# Mutating a minibinder against a DUF2521 family protein

The target is a DUF2521 family protein.

Target sequence: MAEVLSFYQLKTKRDVTLEKKLLRTLSLQQVTAASEKFTKKLFPFADDPAGIMSDGCIDFAIEAFLAGGRYGESSKYGESFDDIKKRSFQEEAELIEELAGCLQSWGICSVWSGKCHVYIHLQRIFLSMWWQEGFRESEKRHKLRLH

Starting binder sequence: MSEEERAEEKVRRRARFAARRLARRFPDGPSDSQLREFRRELHRGLRARGFSERQVRRGLEIFDERLEIIEEAQQ

Co-folded model of the target and the binder:
Amino acid sequence: MAEVLSFYQLKTKRDVTLEKKLLRTLSLQQVTAASEKFTKKLFPFADDPAGIMSDGCIDFAIEAFLAGGRYGESSKYGESFDDIKKRSFQEEAELIEELAGCLQSWGICSVWSGKCHVYIHLQRIFLSMWWQEGFRESEKRHKLRLH
Amino acid sequence: MSEEERAEEKVRRRARFAARRLARRFPDGPSDSQLREFRRELHRGLRARGFSERQVRRGLEIFDERLEIIEEAQQ
């Protein structure tokens, strides 16, 4: 009981430390700009005056960035990028599904049936881009032995 | 992954989103009323998604924990 809690607590603290360091490298301006561009591509005629859609896309971009960052150490041990990507596939699929649900609940996708494969593909590209940025930043950090 | 484990991961994610959003909106620190409003919005959002009372309560705990972590990182 206590031994299991100790291992879980150590893993959680390591993940938090990495998260803090990765977030310091992330440009909020770049994430915001990319998220606004992404929402405009999906919904060119929709208004987002309260920033609800762009804020939501920022949240998912940051989440994808951090997810990729958790794998950056793995390339140090000789695992290929493709194998690392396979291991993260289920986590990435769940992020895509949740983002799709948010976009639908924001009311825009339902006008176009809400099952467009083009929208799913665009979501995958957006999240994969941020996953890769996080992976590369974390990989650079470990390869250069930065603290 | 079990259905329960998936639900718990979604709750954790929503809590992380809320905490990060609050910190982005108020980089100099939120007021007590702003904190309560974000916490209330998280509570309402989790209930609307059908999470159990226990899961909602856990989400609010994670929100508080994640906000504290973010505030420490900004020092």
């Amino acid at each position: 009981m206590a031994e299991v809690l100790s291992f879980y607590q150590l893993k959680t603290k390591r993940d938090v430390t990495l998260e803090k360091k990765l977030l310091r490298t992330l440009s909020l301006q770049q994430v915001t700009a990319a998220s606004e561009k992404f929402t405009k591509k999906l919904f060119p005629f929709a208004d987002d005056p309260a920033g609800i859609m762009s804020d939501g896309c920022i949240d998912f971009a940051i989440e994808a960035f951090l997810a990729g960052g958790r794998y950056g150490e793995s390339s140090k041990y000789g695992e290929s990028f493709d194998d690392i990507k396979k291991r993260s596939f289920q986590e990435e699929a769940e992020l895509i599904e949740e983002l799709a649900g948010c976009l639908q609940s924001w009311g825009i996708c339902s006008v176009w049936s809400g099952k467009c494969h083009v929208y799913i593909h665009l979501q995958r590209i957006f999240l994969s881009m941020w996953w890769q940025e996080g992976f590369r930043e974390s990989e650079k950090r470990h390869k250069l032995r930065l603290h | 992954m079990s259905e329960e484990e998936r639900a718990e991961e979604k709750v954790r994610r929503r809590a992380r989103f809320a905490a990060r959003r609050l910190a982005r909106r108020f980089p100099d620190g939120p007021s007590d009323s702003q904190l309560r409003e974000f916490r209330r919005e998280l509570h309402r959002g989790l209930r609307a998604r059908g999470f159990s009372e226990r899961q909602v309560r856990r989400g609010l705990e994670i929100f508080d924990e994640r906000l504290e972590i973010i505030e420490e990182a900004q020092q």

Every structure and every effect on binding described here is computed rather than measured.

## Arg13→Asn and Arg20→Phe

What happens when two arginines on the binder's first helix become asparagine and phenylalanine? The mutant is predicted to bind much more weakly than the starting design, which remains the current lead.

Arg13 originally forms salt bridges with target Glu63 and Glu98, and Arg20 with target Glu19 and Glu63. The mutant cannot be placed reliably on the target. Losing two positive charges against this acidic surface is a likely cause.

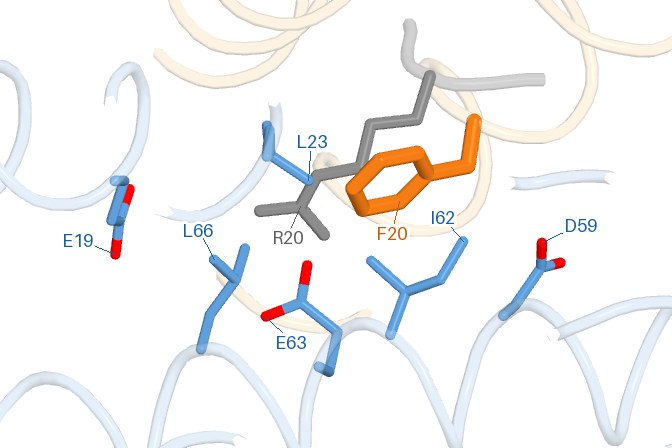
Arg20→Phe near target Glu19, Ile62 and Glu63, with the old side chain gray, the new one orange and target residues blue. Here and below, any dashes link polar atoms that lie close in one sampled model; the discussion ignores those that don't recur across predictions.

## Arg66→His

How does histidine compare with Arg66 on the binder's third helix? It is predicted to strengthen binding, and this mutant becomes the current lead.

Arg66 forms a salt bridge with target Glu19, which His66 only grazes. Elsewhere, binder Arg16 takes over from Arg20 in pairing with Glu19, and binder Arg21 gains a bridge to target Asp55. The benefit may come from this rearrangement more than from histidine itself.

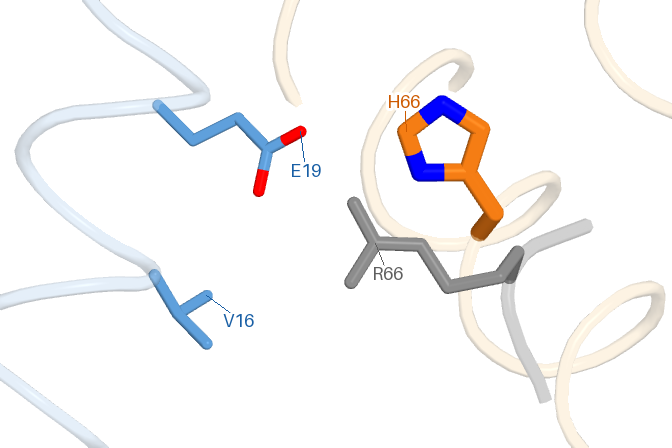
Arg66→His beside target Val16 and Glu19.

## Glu65→Arg and Ala73→Leu

What do a charge reversal at binder position 65 and a leucine at 73 do? Together they are predicted to strengthen binding, and both are carried forward.

Ala73 touches target Lys20 and makes a backbone hydrogen bond with target Arg24. In a shifted pose, Leu73 rests against target Leu23 and Arg24, whose hydrocarbon portions plausibly suit a larger nonpolar neighbor. Glu65 has no lasting contact and Arg65 only brushes target Val16, though its charge may suit the acidic target. Neither mutation can be credited alone.

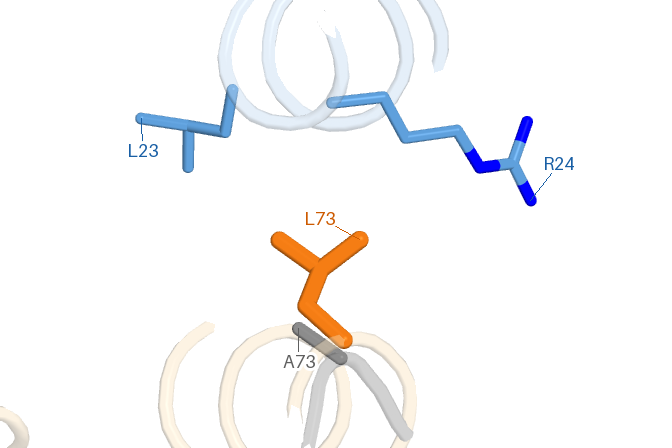
Ala73→Leu beside target Leu23 and Arg24, with the old binder laid onto the new pose.

## Arg6→Leu and Arg16→Lys

What if binder Arg6 becomes leucine and Arg16 becomes lysine? This mutant is predicted to bind more weakly, so the current lead stays.

Arg6 lies against target Gln90 and pairs with Glu94, while Leu6 holds neither. Arg16 bridges target Glu19 and Glu63 and touches Leu66, but in the shifted pose Lys16 keeps only Glu19. Arginine's broad guanidinium group may serve this site better than lysine's compact amine.

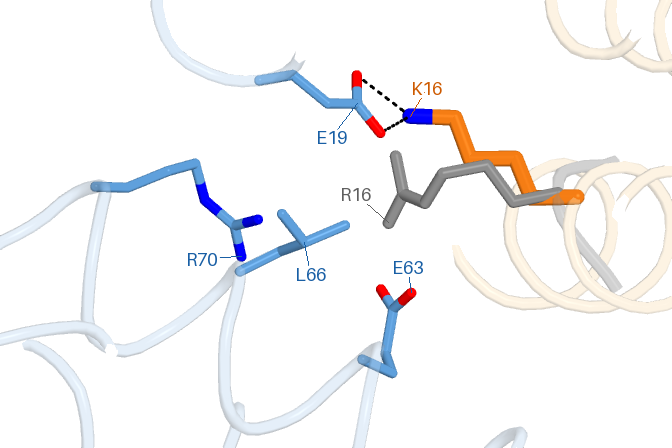
Arg16→Lys among target Glu19, Glu63, Leu66 and Arg70.

## Arg16→Asn and Leu73→Glu

How does the binder fare with asparagine at 16 and glutamate at 73? The pair is predicted to weaken binding greatly and is dropped.

The pose moves, and Asn16 offers a hydrogen bond to target Glu63 in place of arginine's salt bridges. Glu73 still touches target Arg24 but leaves Leu23. Both mutations make the binder less positive, which probably compounds the loss of nonpolar contact.

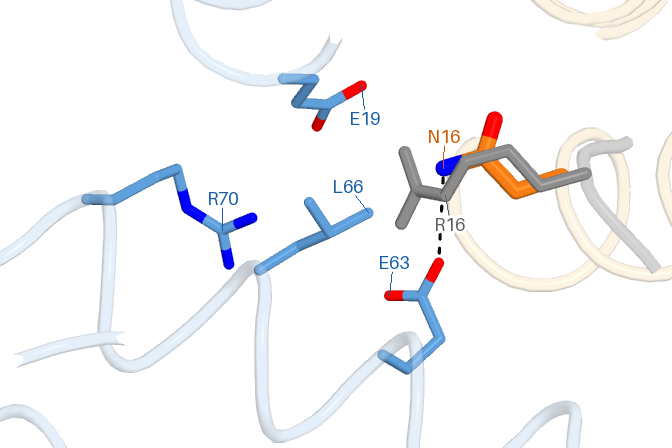
Arg16→Asn with target Glu19, Glu63, Leu66 and Arg70.

## Arg6→Ala and Arg16→Tyr

What follows from alanine at binder position 6 and tyrosine at 16? Predicted binding is far weaker, and the current lead is unchanged.

No dependable pose emerges, so the new contacts are unknown. Alanine is tiny and tyrosine is bulky and neutral. Neither can reproduce the arginines' salt bridges to target Glu94, Glu19 and Glu63, which may explain the result.

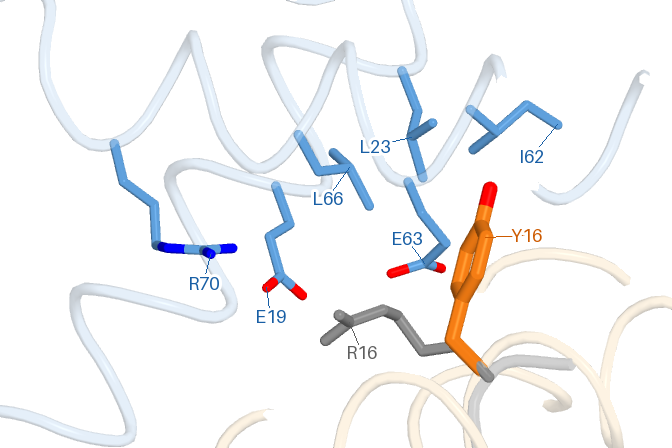
Arg16→Tyr near target Glu19, Glu63 and Leu66, with the mutant laid onto the earlier design's pose.

## Arg14→His and Ile69→Tyr

What comes of placing histidine at binder position 14 and tyrosine at 69? The mutant is predicted to bind much more weakly and is set aside.

Locally, both gain contacts. His14 hydrogen-bonds to target Glu98, which Arg14 hardly reaches, and Tyr69 spreads over target Val16, Glu19, Lys20 and Leu23, where Ile69 touches only Lys20. However, the binder shifts, and its Arg16 loses target Glu19 and Leu66. That disruption may outweigh the local gains.

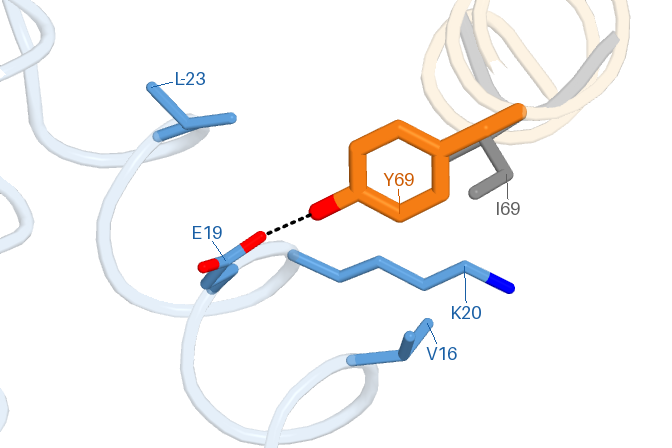
Ile69→Tyr against target Val16, Glu19, Lys20 and Leu23, with the old binder laid onto the new pose.

## Glu9→Gln and Phe17→Ile

How do glutamine at 9 and isoleucine at 17 affect the binder? The mutant is predicted to bind more tightly and becomes the current lead.

Glu9 pairs with target Arg70 but sits near the like charges of Glu63 and Glu91. Neutral Gln9 holds Arg70 through a hydrogen bond, presumably without that repulsion. Ile17 covers target Asp59, Phe60 and Glu63, just as Phe17 does. Binder Lys10 and Arg12 also gain salt bridges, to target Glu94 and Glu19 respectively. Charge relief is a plausible explanation, but the two mutations are not tested separately.

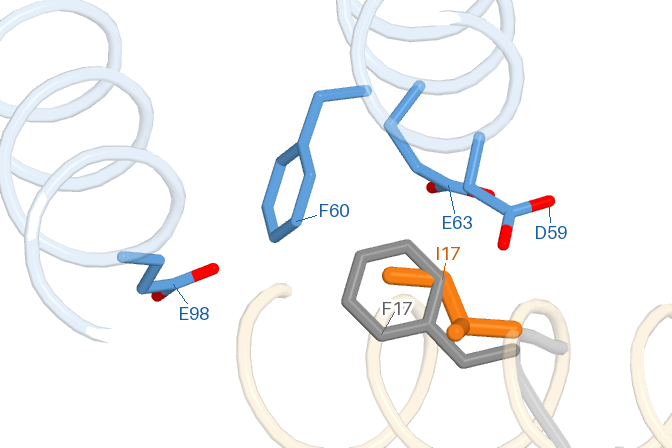
Phe17→Ile near target Asp59, Phe60, Glu63 and Glu98.

## Lys10→Thr and Arg16→Lys

What happens with threonine at binder position 10 and lysine at 16? The combination is predicted to weaken binding sharply and is not kept.

Thr10 gives up lysine's salt bridge to target Glu94 and only skims Glu98. Lys16 retains the bridges to target Glu19 and Glu63 but loses arginine's close packing against them and Leu66. This suggests that shape matters alongside charge, although either mutation could contribute.

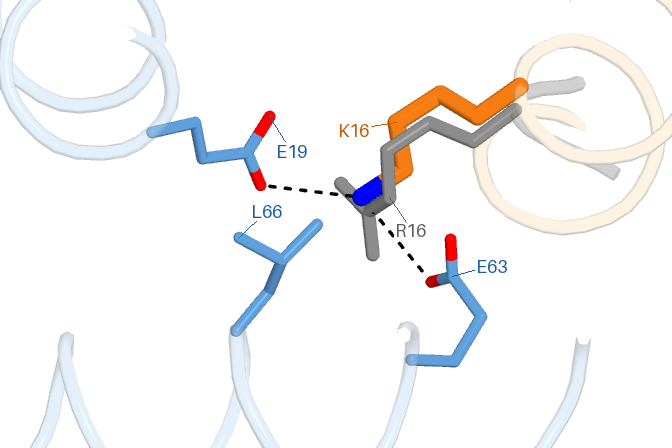
Arg16→Lys beside target Glu19, Glu63 and Leu66.

## Arg12→Lys and Arg13→Lys

How do lysines compare with arginines at binder positions 12 and 13? They are predicted to weaken binding, so both arginines stay.

Position 12 switches its salt bridge from target Glu19 to Asp15. Lys13 still lies against target Glu63 and Leu95 and pairs with Glu98, but lacks arginine's bridge to Glu91. Net charge is unchanged, so the reach and geometry of the charged groups probably matter.

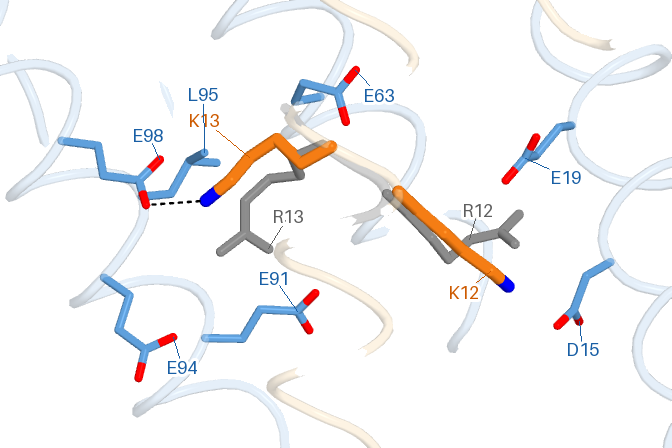
Arg12→Lys and Arg13→Lys among target Asp15, Glu19, Glu63, Glu91, Leu95 and Glu98.

## Lys10→Pro and Ile62→Gln

What do proline at 10 and glutamine at 62 do to the binder? Predicted binding is about the same, and the current lead stays.

Pro10 lacks lysine's bridge to target Glu94, but binder Arg13 picks up that partner and Arg14 pairs with target Glu98, perhaps compensating. Proline often disturbs helices, yet no net cost appears here. Binder position 62 merely trades a faint contact with target Thr12 for one with Glu19.

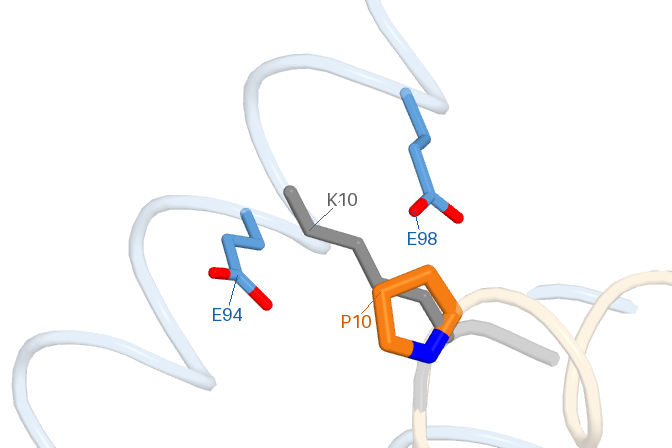
Lys10→Pro near target Glu94 and Glu98.

## Arg13→Val and Ile69→Met

What if binder Arg13 becomes valine and Ile69 becomes methionine? This mutant is predicted to bind far more weakly and is discarded.

Val13 preserves packing against target Glu63 and Leu95 but cannot form arginine's salt bridges to Glu91 and Glu98. Met69 keeps isoleucine's contacts with target Val16 and Lys20 and adds Glu19. The missing charge at 13 seems the likelier cause, though it is not isolated.

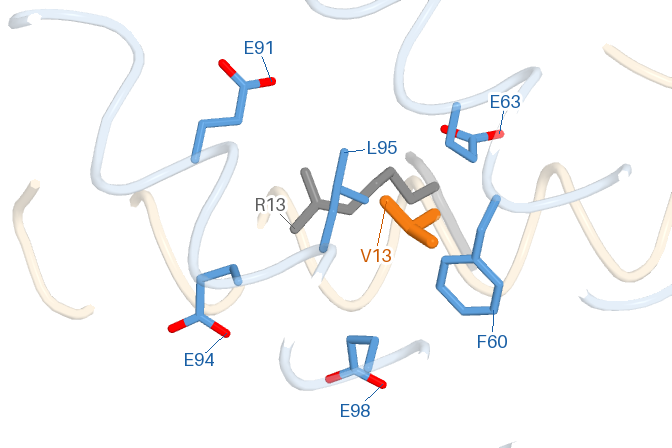
Arg13→Val among target Glu63, Glu91, Leu95 and Glu98.

## Leu22→Tyr and Arg58→Glu

How does the binder respond to tyrosine at 22 and glutamate at 58? Binding is predicted to change little, and neither mutation is adopted.

Position 22 makes no persistent target contact with either side chain. Glu58 loses arginine's hydrogen bond and packing with target Tyr8, which suggests that this contact contributes little.

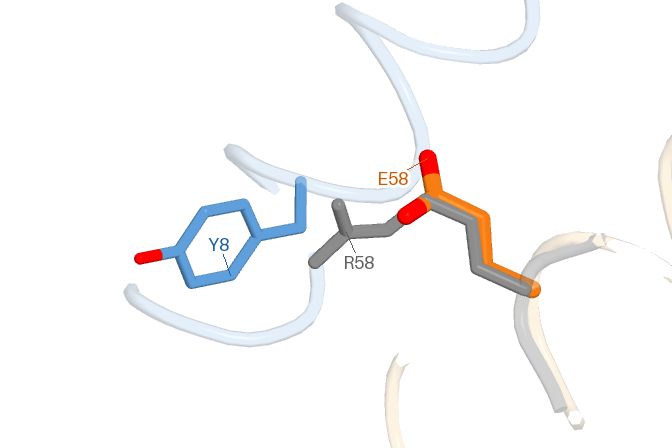
Arg58→Glu near target Tyr8.

## Arg14→Lys and Gln55→Asn

What is the effect of lysine at binder position 14 and asparagine at 55? The mutant is predicted to bind about as tightly as the current lead, which is retained.

Arg14 only grazes target Glu98, and Lys14 has no stable partner. Neither glutamine nor asparagine at 55 engages the target. Binder Lys10 also loses its bridge to target Glu94, again suggesting that this pairing is dispensable.

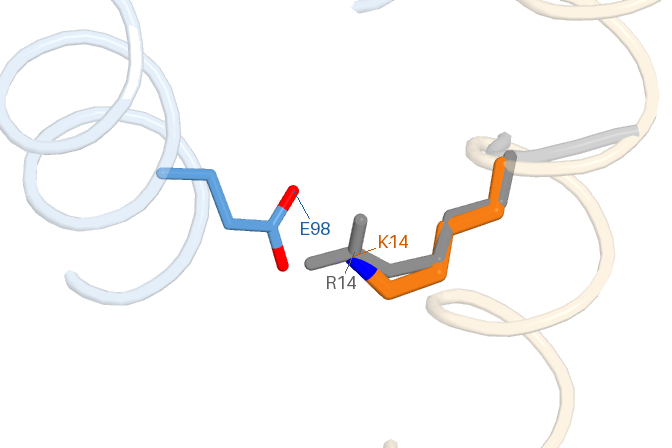
Arg14→Lys near target Glu98.

## His66→Ser

What happens when binder His66 shrinks to serine? Predicted binding is essentially unchanged, and histidine stays.

In the current lead, His66 just brushes target Leu23, while Ser66 makes no lasting contact. This supports the idea that the earlier gain at this position comes from removing arginine.

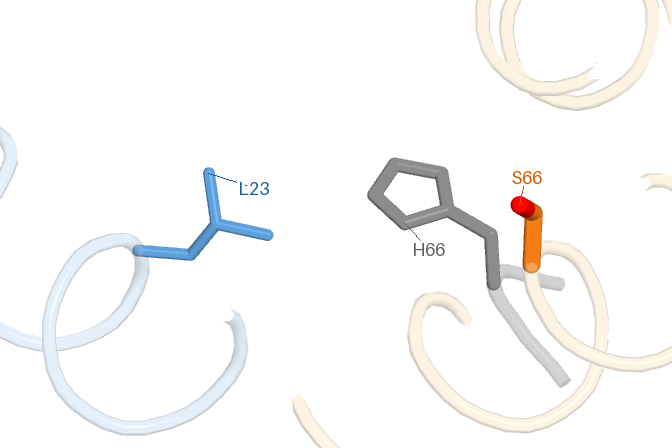
His66→Ser near target Leu23.

## Arg16→Glu

What does replacing binder Arg16 with glutamate do? This single mutation is predicted to weaken binding greatly and is not carried forward.

The salt bridges to target Glu19 and Glu63 and the packing against Leu66 all disappear. The binder shifts, and its Met1 and Arg6 lose packing too. A negative side chain is probably repelled by the same glutamates that arginine links.

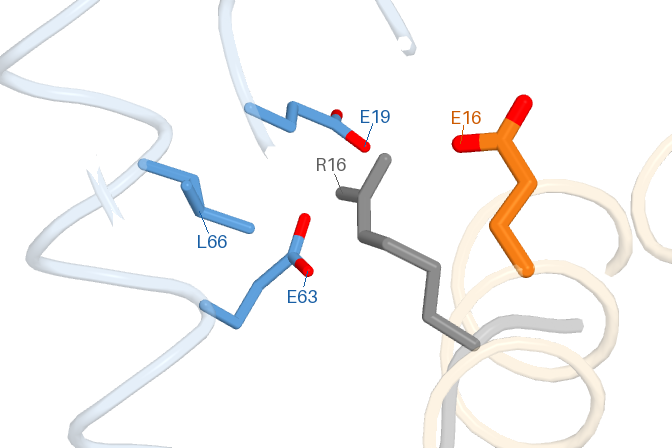
Arg16→Glu with target Glu19, Glu63 and Leu66.

## Arg58→Val and Gln74→Ser

How do valine at 58 and serine at 74 affect the binder? They leave predicted binding about level, so the current lead stands.

Val58 gives up arginine's contact with target Tyr8, and position 74 has no regular partner before or after. As with glutamate at 58, the Tyr8 contact appears optional.

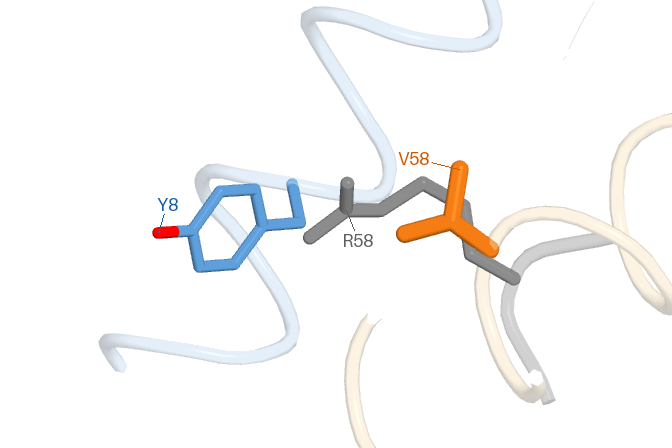
Arg58→Val near target Tyr8.

## Arg20→Ala

What happens when binder Arg20 becomes alanine? The mutant is predicted to bind more weakly, and arginine is kept.

Arg20 forms salt bridges with target Asp59 and Glu63, hydrogen-bonds to the Asp59 backbone and rests against Ile62. Alanine's methyl group maintains none of these. Binder Arg25 gains a bridge to target Asp55, apparently too little to compensate.

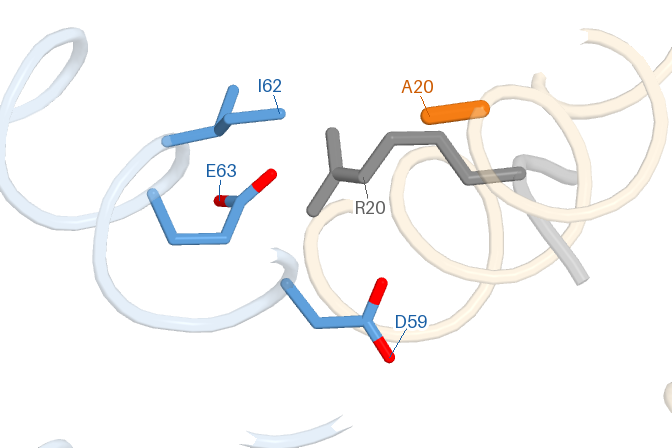
Arg20→Ala beside target Asp59, Ile62 and Glu63.

## The final design

The best design overall carries Glu9→Gln, Phe17→Ile, Glu65→Arg, Arg66→His and Ala73→Leu. It is predicted to bind much more tightly than the starting design, with a confidently modelled interface.

Final binder sequence: MSEEERAEQKVRRRARIAARRLARRFPDGPSDSQLREFRRELHRGLRARGFSERQVRRGLEIFDRHLEIIEELQQ

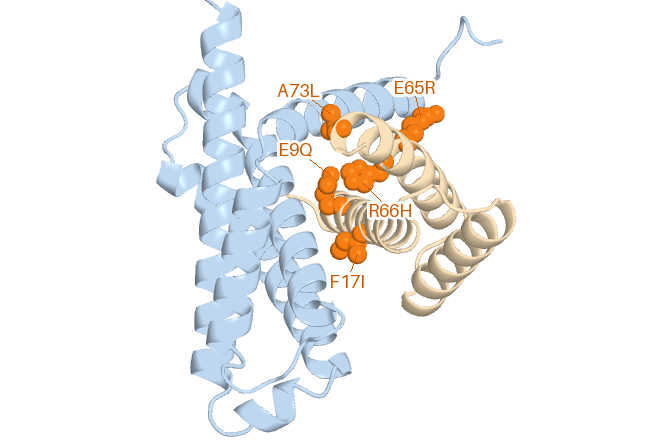
The final complex, with the target pale blue, the binder pale orange and side chains that differ from the start as orange spheres.

## What this target wants from a binder

The predictions favor arginines along the binder's first helix, facing the target's acidic surface. Arg16 links target Glu19 and Glu63, and Arg20 links target Asp59 and Glu63; single mutations support both. Arg13, which reaches target Glu91 and Glu98, also looks important, though it is only changed alongside other residues. Binder Arg6 and Arg24 add salt bridges whose individual value is untested.

Around these charges, the predictions favor neutral, polar Gln9 beside target Arg70, together with nonpolar Ile17 against target Phe60. On the third helix, the favored design uses aliphatic side chains, with Ile69 against target Val16 and Lys20, and Leu73 against target Leu23 and Arg24. Histidine or serine suits binder position 66, while positions 22, 55, 58, 62 and 74 tolerate the mutations tried.

The predictions disfavor replacing binder Arg13, Arg16 or Arg20, and notably an acid at 16. Even mutants with lysine at 13 or 16 fall behind, and extra local contacts are no assurance of tighter predicted binding when a central arginine loses its partners.